# Designing a minibinder against a Veillonella DUF4367 protein

A tryptophan on a loop stands out in the binding site of this DUF4367 domain-containing protein from Veillonella. The rest of the site, mostly strands and loops, is rich in aspartate and glutamate.

Target sequence: MDIIRVELEEKYIADAEPREECIAFSVYIKSGDFSGRGTFVYTVNEFRELISQLKLIYITLDGEVRIAYDDSDDYVHIICNSYGHIKVEAQLGGSWRDNWVKLLLNTDQTVLNDVIQQCNSILKK

Starting binder, 67 residues: VSREDFSPFTLENYIRAKLALRDAQRAGAPEAEVRALFRIKHDHYLALRRQPGALDIDYAKREVRAR

The predicted pose of the binder on its target:
Amino acid sequence: MDIIRVELEEKYIADAEPREECIAFSVYIKSGDFSGRGTFVYTVNEFRELISQLKLIYITLDGEVRIAYDDSDDYVHIICNSYGHIKVEAQLGGSWRDNWVKLLLNTDQTVLNDVIQQCNSILKK
Amino acid sequence: VSREDFSPFTLENYIRAKLALRDAQRAGAPEAEVRALFRIKHDHYLALRRQPGALDIDYAKREVRAR
């Protein structure tokens, strides 16, 4: 069973002016016998924008979004293909560790809805 | 770990923070230490990206790999 799980690691206030609230979160992906976990940090405003982008893909059955930030080689790239199929390409674990994994999933809106709900929950915590 | 060890927000100190994070993870350091280093690194990233010409991600990645 293919799984995408978004989990809160920490909320904190950055020690750089302007002092922005940041959300450190992880993305865990399992596809068959292969799995990986990557860590990401967004400001709260960036995290809200991610949720908006995911919702737009869910509503329109079109588009793509990339969970990444320049400071990391890790990414989760979510692409809505023809007929509402969801493709997920990810690289997880690479930037600060010696081992990493590259994963590909072909999935549907159920997984995308789960991701959206998990992100909404993180924002409210 | 103290953020003062990596002050001020310069490209060199950003690189030093990335190296410290890498080394802590390789050594299996406690999660609290890894989180603190991650935050210090990200503070540098945020500070430098707001200054024109201050952040060079590709250079920083090359330096971390070389050191």

All structures and outcomes here are computed, and none has been checked by experiment.

The binder has three helices, and the second supplies most of the contacts. Each mutant is made from, and compared with, the best design so far, called the template. Mutations are always in the binder.

1. What happens with Phe9 to Val and Ala47 to Asn? Phe9, in the binder's opening loop, rests against target Asp15 and Ala16, while Ala47 in helix 2 grazes Ala16. The mutant is a poorer predicted binder and is dropped. Val9 has no lasting contact, Asn47 only skims the target, and binder Arg3 loses its salt bridge to target Asp15. Losing the ring may loosen the binder's loop, though either mutation could be responsible.

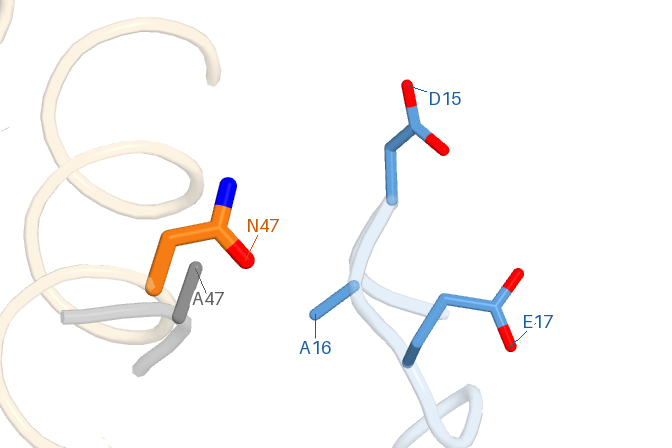
Ala47 to Asn near target Asp15, Ala16 and Glu17, with the old side chain gray, the new one orange and target residues blue. These views use one predicted model apiece and draw its polar contacts as dashes; the discussion ignores those that don't recur across predictions.

2. How do Tyr14 to Trp and Arg35 to Met fare? Tyr14 in helix 1 hydrogen-bonds to target Asp71, and Arg35 in helix 2 forms salt bridges with target Glu9 and Glu10. Predicted binding is about the same, so the template stays. Trp14 keeps the hydrogen bond, while Met35 gives up the salt bridges, which suggests they are dispensable.

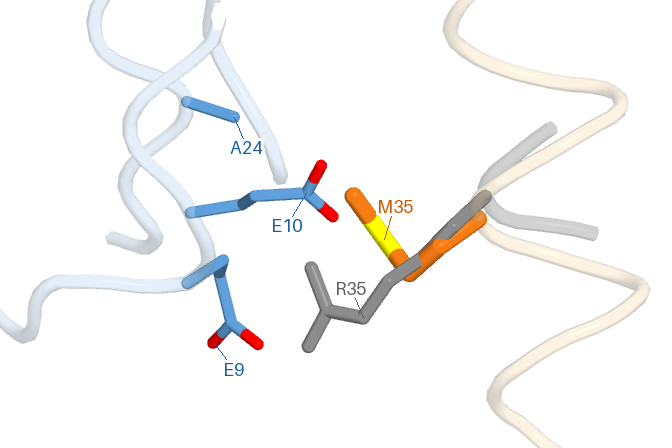
Arg35 to Met beside target Glu9, Glu10 and Ala24.

3. What about Lys41 to Met with Arg50 to Lys, both in helix 2? Lys41 pairs with target Asp71, and Arg50 lies against target Pro18. The mutations are expected to hurt and are discarded. The binder can no longer be placed reliably, so its contacts are unknown. Removing a positive charge beside an acidic loop is one possible cause.

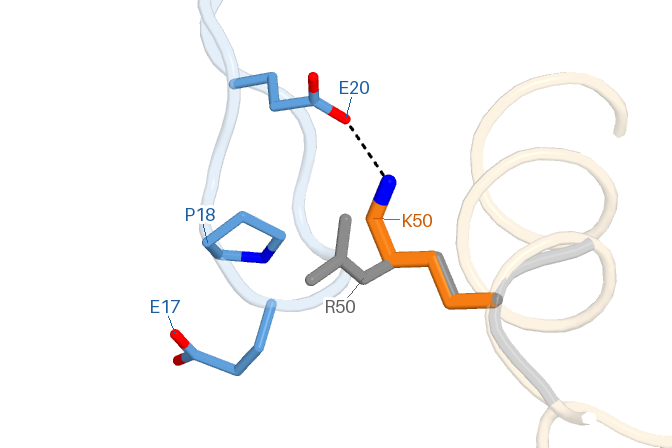
Arg50 to Lys with target Glu17, Pro18 and Glu20.

4. What do Arg35 to Tyr and Phe38 to Trp do? Arg35 pairs with target Glu9 and Glu10, and Phe38, a turn along, touches target Thr39, Val41 and Trp96. By the model, this mutant is less likely to bind, and the template stands. Its position on the target is uncertain; perhaps the two bulky rings fit badly against the strands.

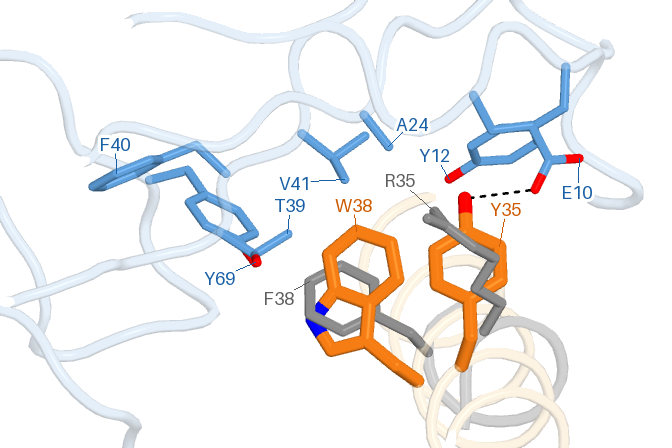
Arg35 to Tyr and Phe38 to Trp near target Glu10, Tyr12, Thr39 and Val41.

5. What follows from Lys18 to Tyr and Lys41 to Phe? These lysines, in helices 1 and 2, both form salt bridges with target Asp71. The pair is predicted to weaken binding greatly and is rejected. No dependable arrangement of the complex emerges. Neutral rings cannot replace salt bridges, so this acidic loop probably needs positive partners.

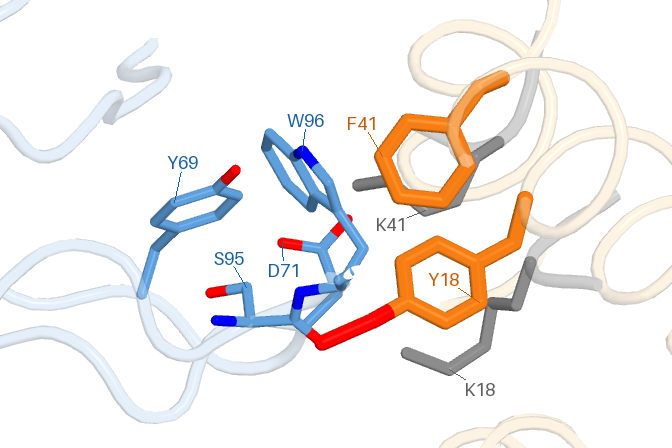
Lys18 to Tyr and Lys41 to Phe with target Tyr69, Asp71 and Trp96.

6. What does Asp43 to Ala do alone? Asp43 in helix 2 touches target Ala14 and Asp15, hydrogen-bonding to the latter's backbone while sitting near its negative charge. The modelled interface improves, and this mutant becomes the template. Ala43 nestles against target Ala16, binder Arg3 and Phe9 reach target Glu17, and binder Leu46 meets target Glu20. A small, neutral side chain likely fits this loop better while also avoiding repulsion.

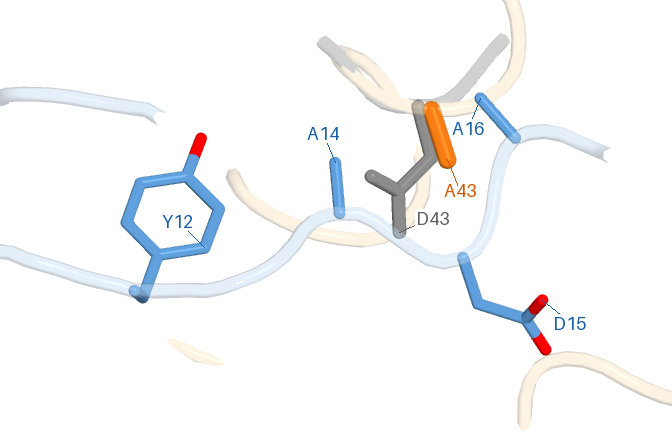
Asp43 to Ala beside target Ala14, Asp15 and Ala16.

7. How does the design respond to Phe9 to Ala and Tyr14 to Trp? Phe9 now lies on target Ala16 and Glu17, and Tyr14 hydrogen-bonds to target Asp71. The result is a far poorer predicted binder, which is not kept. Ala9 loses hold, Trp14 shifts to target Asp70, and binder Arg3 loses its salt bridges. Since Trp14 was tolerated in mutant 2, the missing Phe9 ring is the likelier cause.

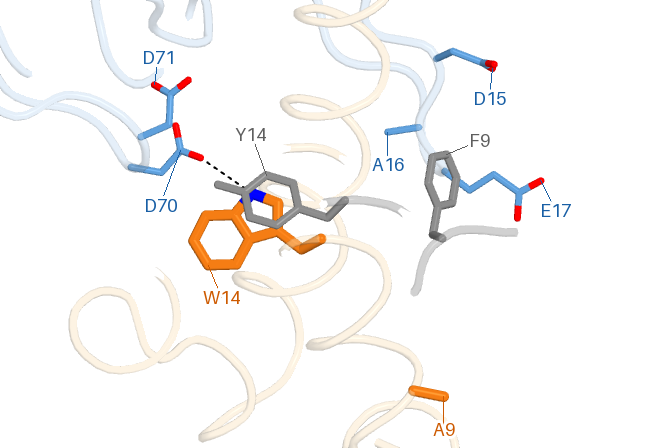
Phe9 to Ala and Tyr14 to Trp with target Ala16, Glu17, Asp70 and Asp71.

8. What comes of Ala43 to Asn and Val64 to Thr? Ala43 touches target Ala16, and Val64 in helix 3 leans on target Trp96. The modelled interface deteriorates, so neither is retained. Asn43 hydrogen-bonds to the backbone of target Asp15, but the Glu17 and Glu20 contacts gained in mutant 6 vanish, and Thr64 leaves the tryptophan. As Asn is neutral, size may matter at position 43 apart from charge, although Thr64 could share the blame.

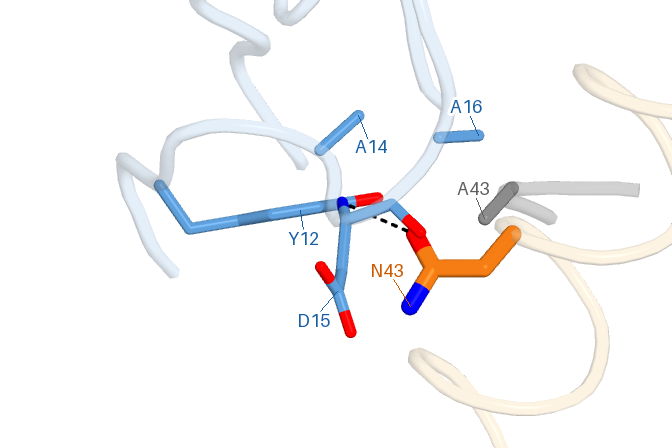
Ala43 to Asn near target Ala14, Asp15 and Ala16.

9. And Ala43 to Gly, which removes the methyl group touching target Ala16? Predicted binding hardly changes, and the template keeps alanine. Gly43 only brushes target Ala14, Asp15 and Ala16. Alanine's advantage thus seems to lie more in taking little room than in its own contact.

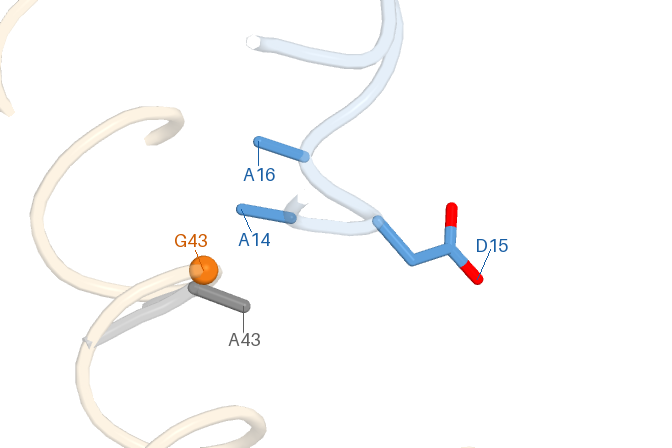
Ala43 to Gly beside target Ala14, Asp15 and Ala16.

10. What is the effect of Lys18 to Thr and Lys61 to Tyr? Lys18 pairs with target Asp71, and Lys61 in helix 3 with target Asp73. The model finds this mutant much less likely to bind, and it is set aside. There is no trustworthy placement to inspect. As in mutant 5, two positive charges facing the acidic loop are gone, which plausibly explains the drop.

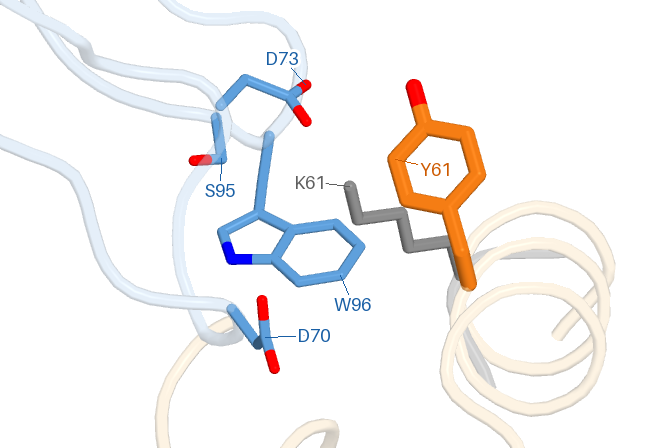
Lys61 to Tyr with target Asp70, Asp73 and Trp96.

11. Where do Phe38 to Thr and Ala47 to Thr lead? In the template, Phe38 contacts target Val41 and Ala47 contacts target Ala16. Together they are predicted to strengthen binding, and both enter the template. Thr38 makes only glancing contact, Thr47 hydrogen-bonds to the backbone of target Glu17, and binder Lys41 gains a salt bridge to target Asp70. The new hydrogen bond, the reduced bulk at position 38 or both may account for this.

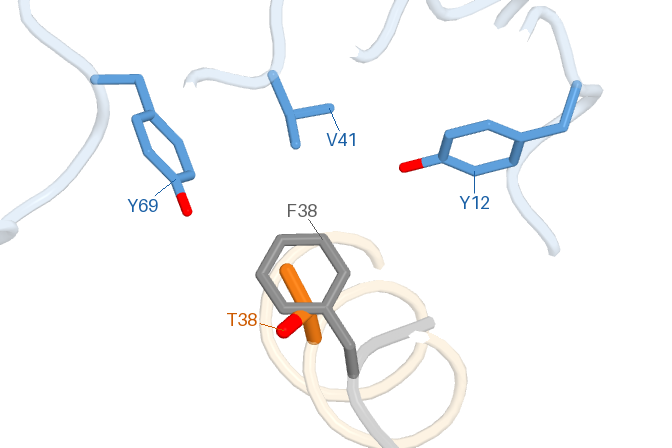
Phe38 to Thr near target Tyr12, Val41 and Tyr69.

12. Does Lys61 to Arg make a difference? Lys61 now rests against target Asp71. The mutation is expected to help and is carried forward. Arg61 keeps the positive charge but scarcely reaches Asp71, while binder Gln25 gains contact with target Trp96. These contacts do not clearly explain the gain.

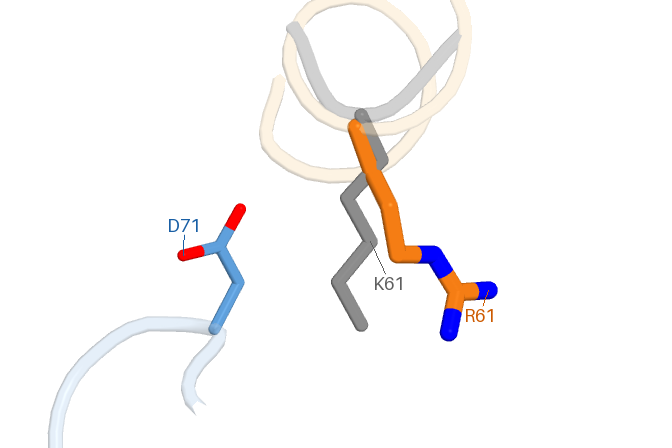
Lys61 to Arg beside target Asp71.

13. What happens with His42 to Ala? His42, midway along helix 2, sits against target Val41 and Tyr69. This is a poorer predicted binder, so histidine stays. Ala42 hardly meets the target, binder Lys41 loses its bridge to target Asp70, and binder Leu46 leaves target Thr43. Although helix 1 gains hydrogen bonds to target Asp71, position 42 appears to need a side chain long enough to span the interface.

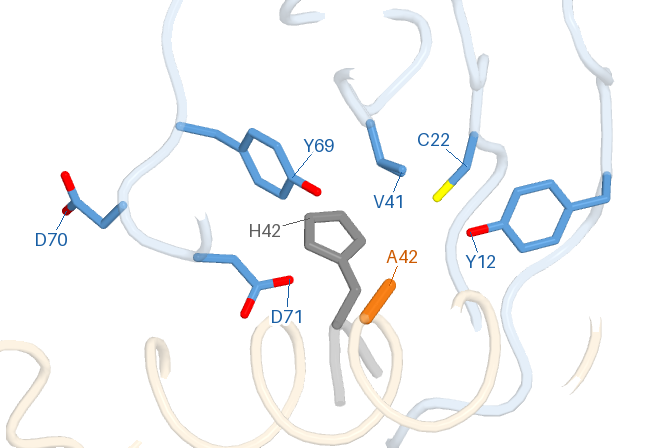
His42 to Ala with target Tyr12, Val41, Tyr69 and Asp71.

14. How about Arg3 to Glu with Ala43 to Gly? Arg3 holds target Asp15 through a salt bridge and a backbone hydrogen bond, and Ala43 touches target Ala16. Binding is predicted to weaken, and the template is unchanged. Glu3 finds no stable partner, and Gly43 makes only faint contact. Glycine alone was tolerated in an earlier template, which points to the charge reversal near Asp15.

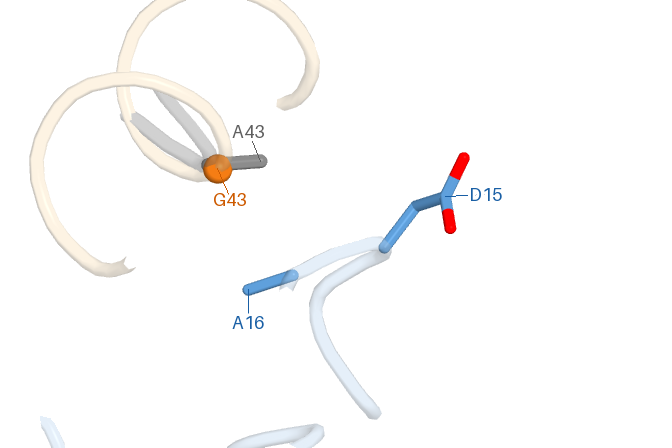
Ala43 to Gly near target Asp15 and Ala16.

15. What do Tyr45 to Ala and Arg50 to Leu bring? In helix 2, Tyr45 lies against target Asp70, while Arg50 touches target Pro18 and pairs with Glu20. The modelled interface deteriorates sharply, and the mutant is dropped. Ala45 only grazes Asp70, Leu50 has no persistent contact, and binder His42 loses target Tyr69. The helix probably loses support on two sides, though the two effects cannot be separated.

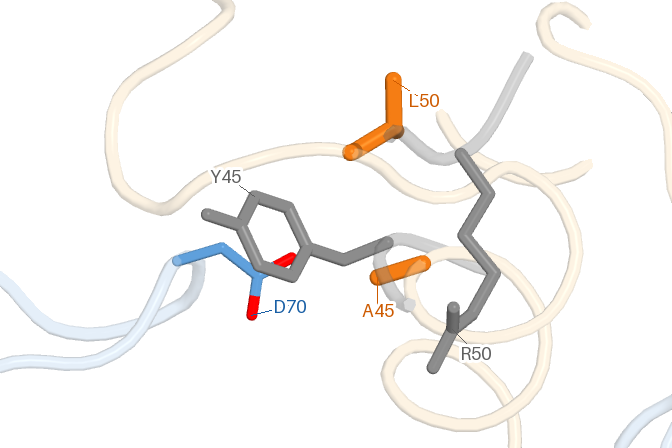
Tyr45 to Ala and Arg50 to Leu with target Asp70, the old binder laid onto the new pose.

16. What results from Arg22 to Met and Leu46 to Tyr? Arg22 in helix 1 rests on target Trp96, and Leu46 in helix 2 on target Glu20 and Thr43. By the model, the mutant is less likely to bind, and it is not adopted. Met22 moves to target Arg97, while Tyr46 adds target Cys22 and Val41, hydrogen-bonding to the valine's backbone. However, binder Arg3, Phe9 and Gln25 all lose contacts, so the local gains may come at the cost of fit elsewhere.

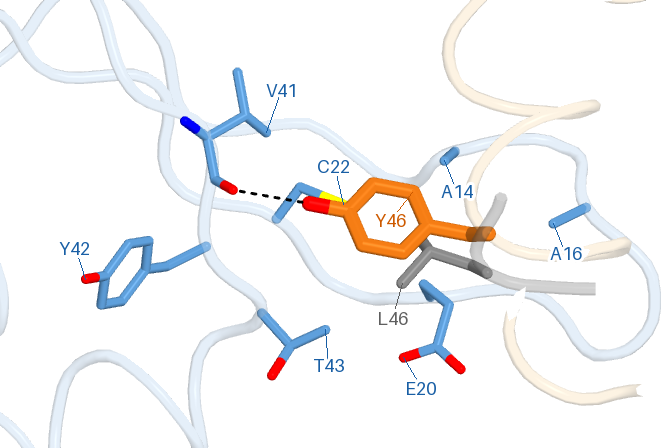
Leu46 to Tyr among target Glu20, Cys22, Val41 and Thr43.

17. How does His42 to Lys compare? The histidine contacts target Val41 and Tyr69. Predicted binding is essentially level, and the template remains. Lys42 still touches Val41, hydrogen-bonds to its backbone and forms a salt bridge with target Asp70. Unlike alanine, lysine apparently has the reach to stand in for histidine.

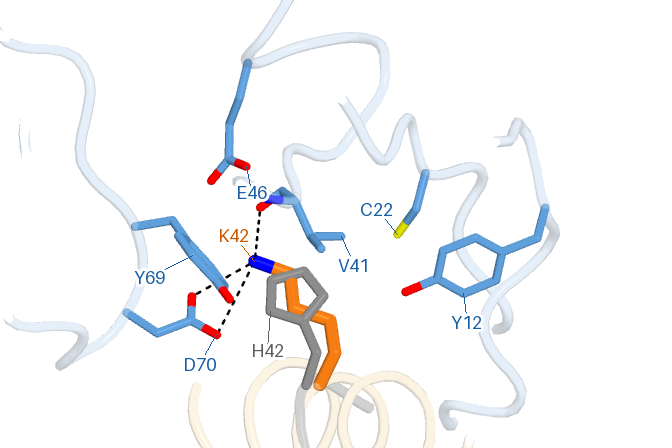
His42 to Lys with target Val41, Tyr69 and Asp70.

The best design is mutant 12, which carries Phe38 to Thr, Asp43 to Ala, Ala47 to Thr and Lys61 to Arg. It is a far better predicted binder than the start, and its interface is modelled with confidence.

Final sequence: VSREDFSPFTLENYIRAKLALRDAQRAGAPEAEVRALTRIKHAHYLTLRRQPGALDIDYARREVRAR

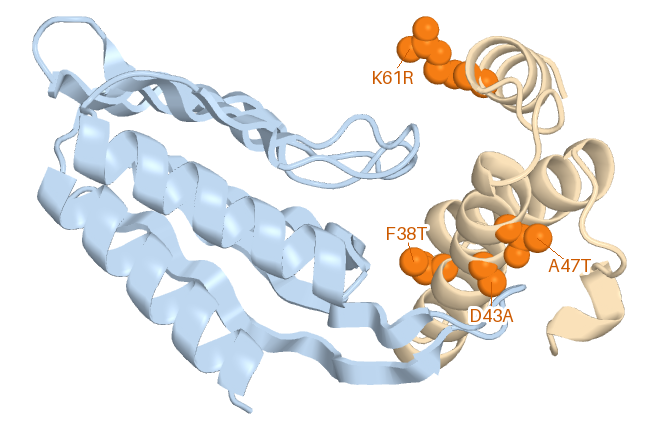
The final complex, with the target pale blue, the binder pale orange and side chains that differ from the start as orange spheres.

The predictions favor a binder that meets this acidic surface with positive side chains. Binder Arg3, Lys18, Lys41 and Arg50 pair with target Asp15, Asp71, Asp70 and Glu20, respectively, and arginine is preferred to lysine at position 61. Every mutant replacing one of those four fares worse, though always with a second mutation present. Binder Arg39 and Arg49 add salt bridges whose importance is untested.

Around these charges, the model favors a binder with an aromatic ring at position 9, histidine or lysine at 42 and a tiny residue at 43. It also favors threonines at 38 and 47, tested only together, and keeping Tyr45 and Leu46. Target Trp96 is covered by binder Arg22, Gln25, Arg26 and Val64.

The predictions argue against acidic residues near target Asp15, removing positive charges that face target Asp71 and Asp73, and cutting binder position 42 down to alanine. They also discourage adding aromatic bulk at binder positions 35 and 38 together, or at 46 alongside Met22, where extra local contacts do not yield a better modelled interface.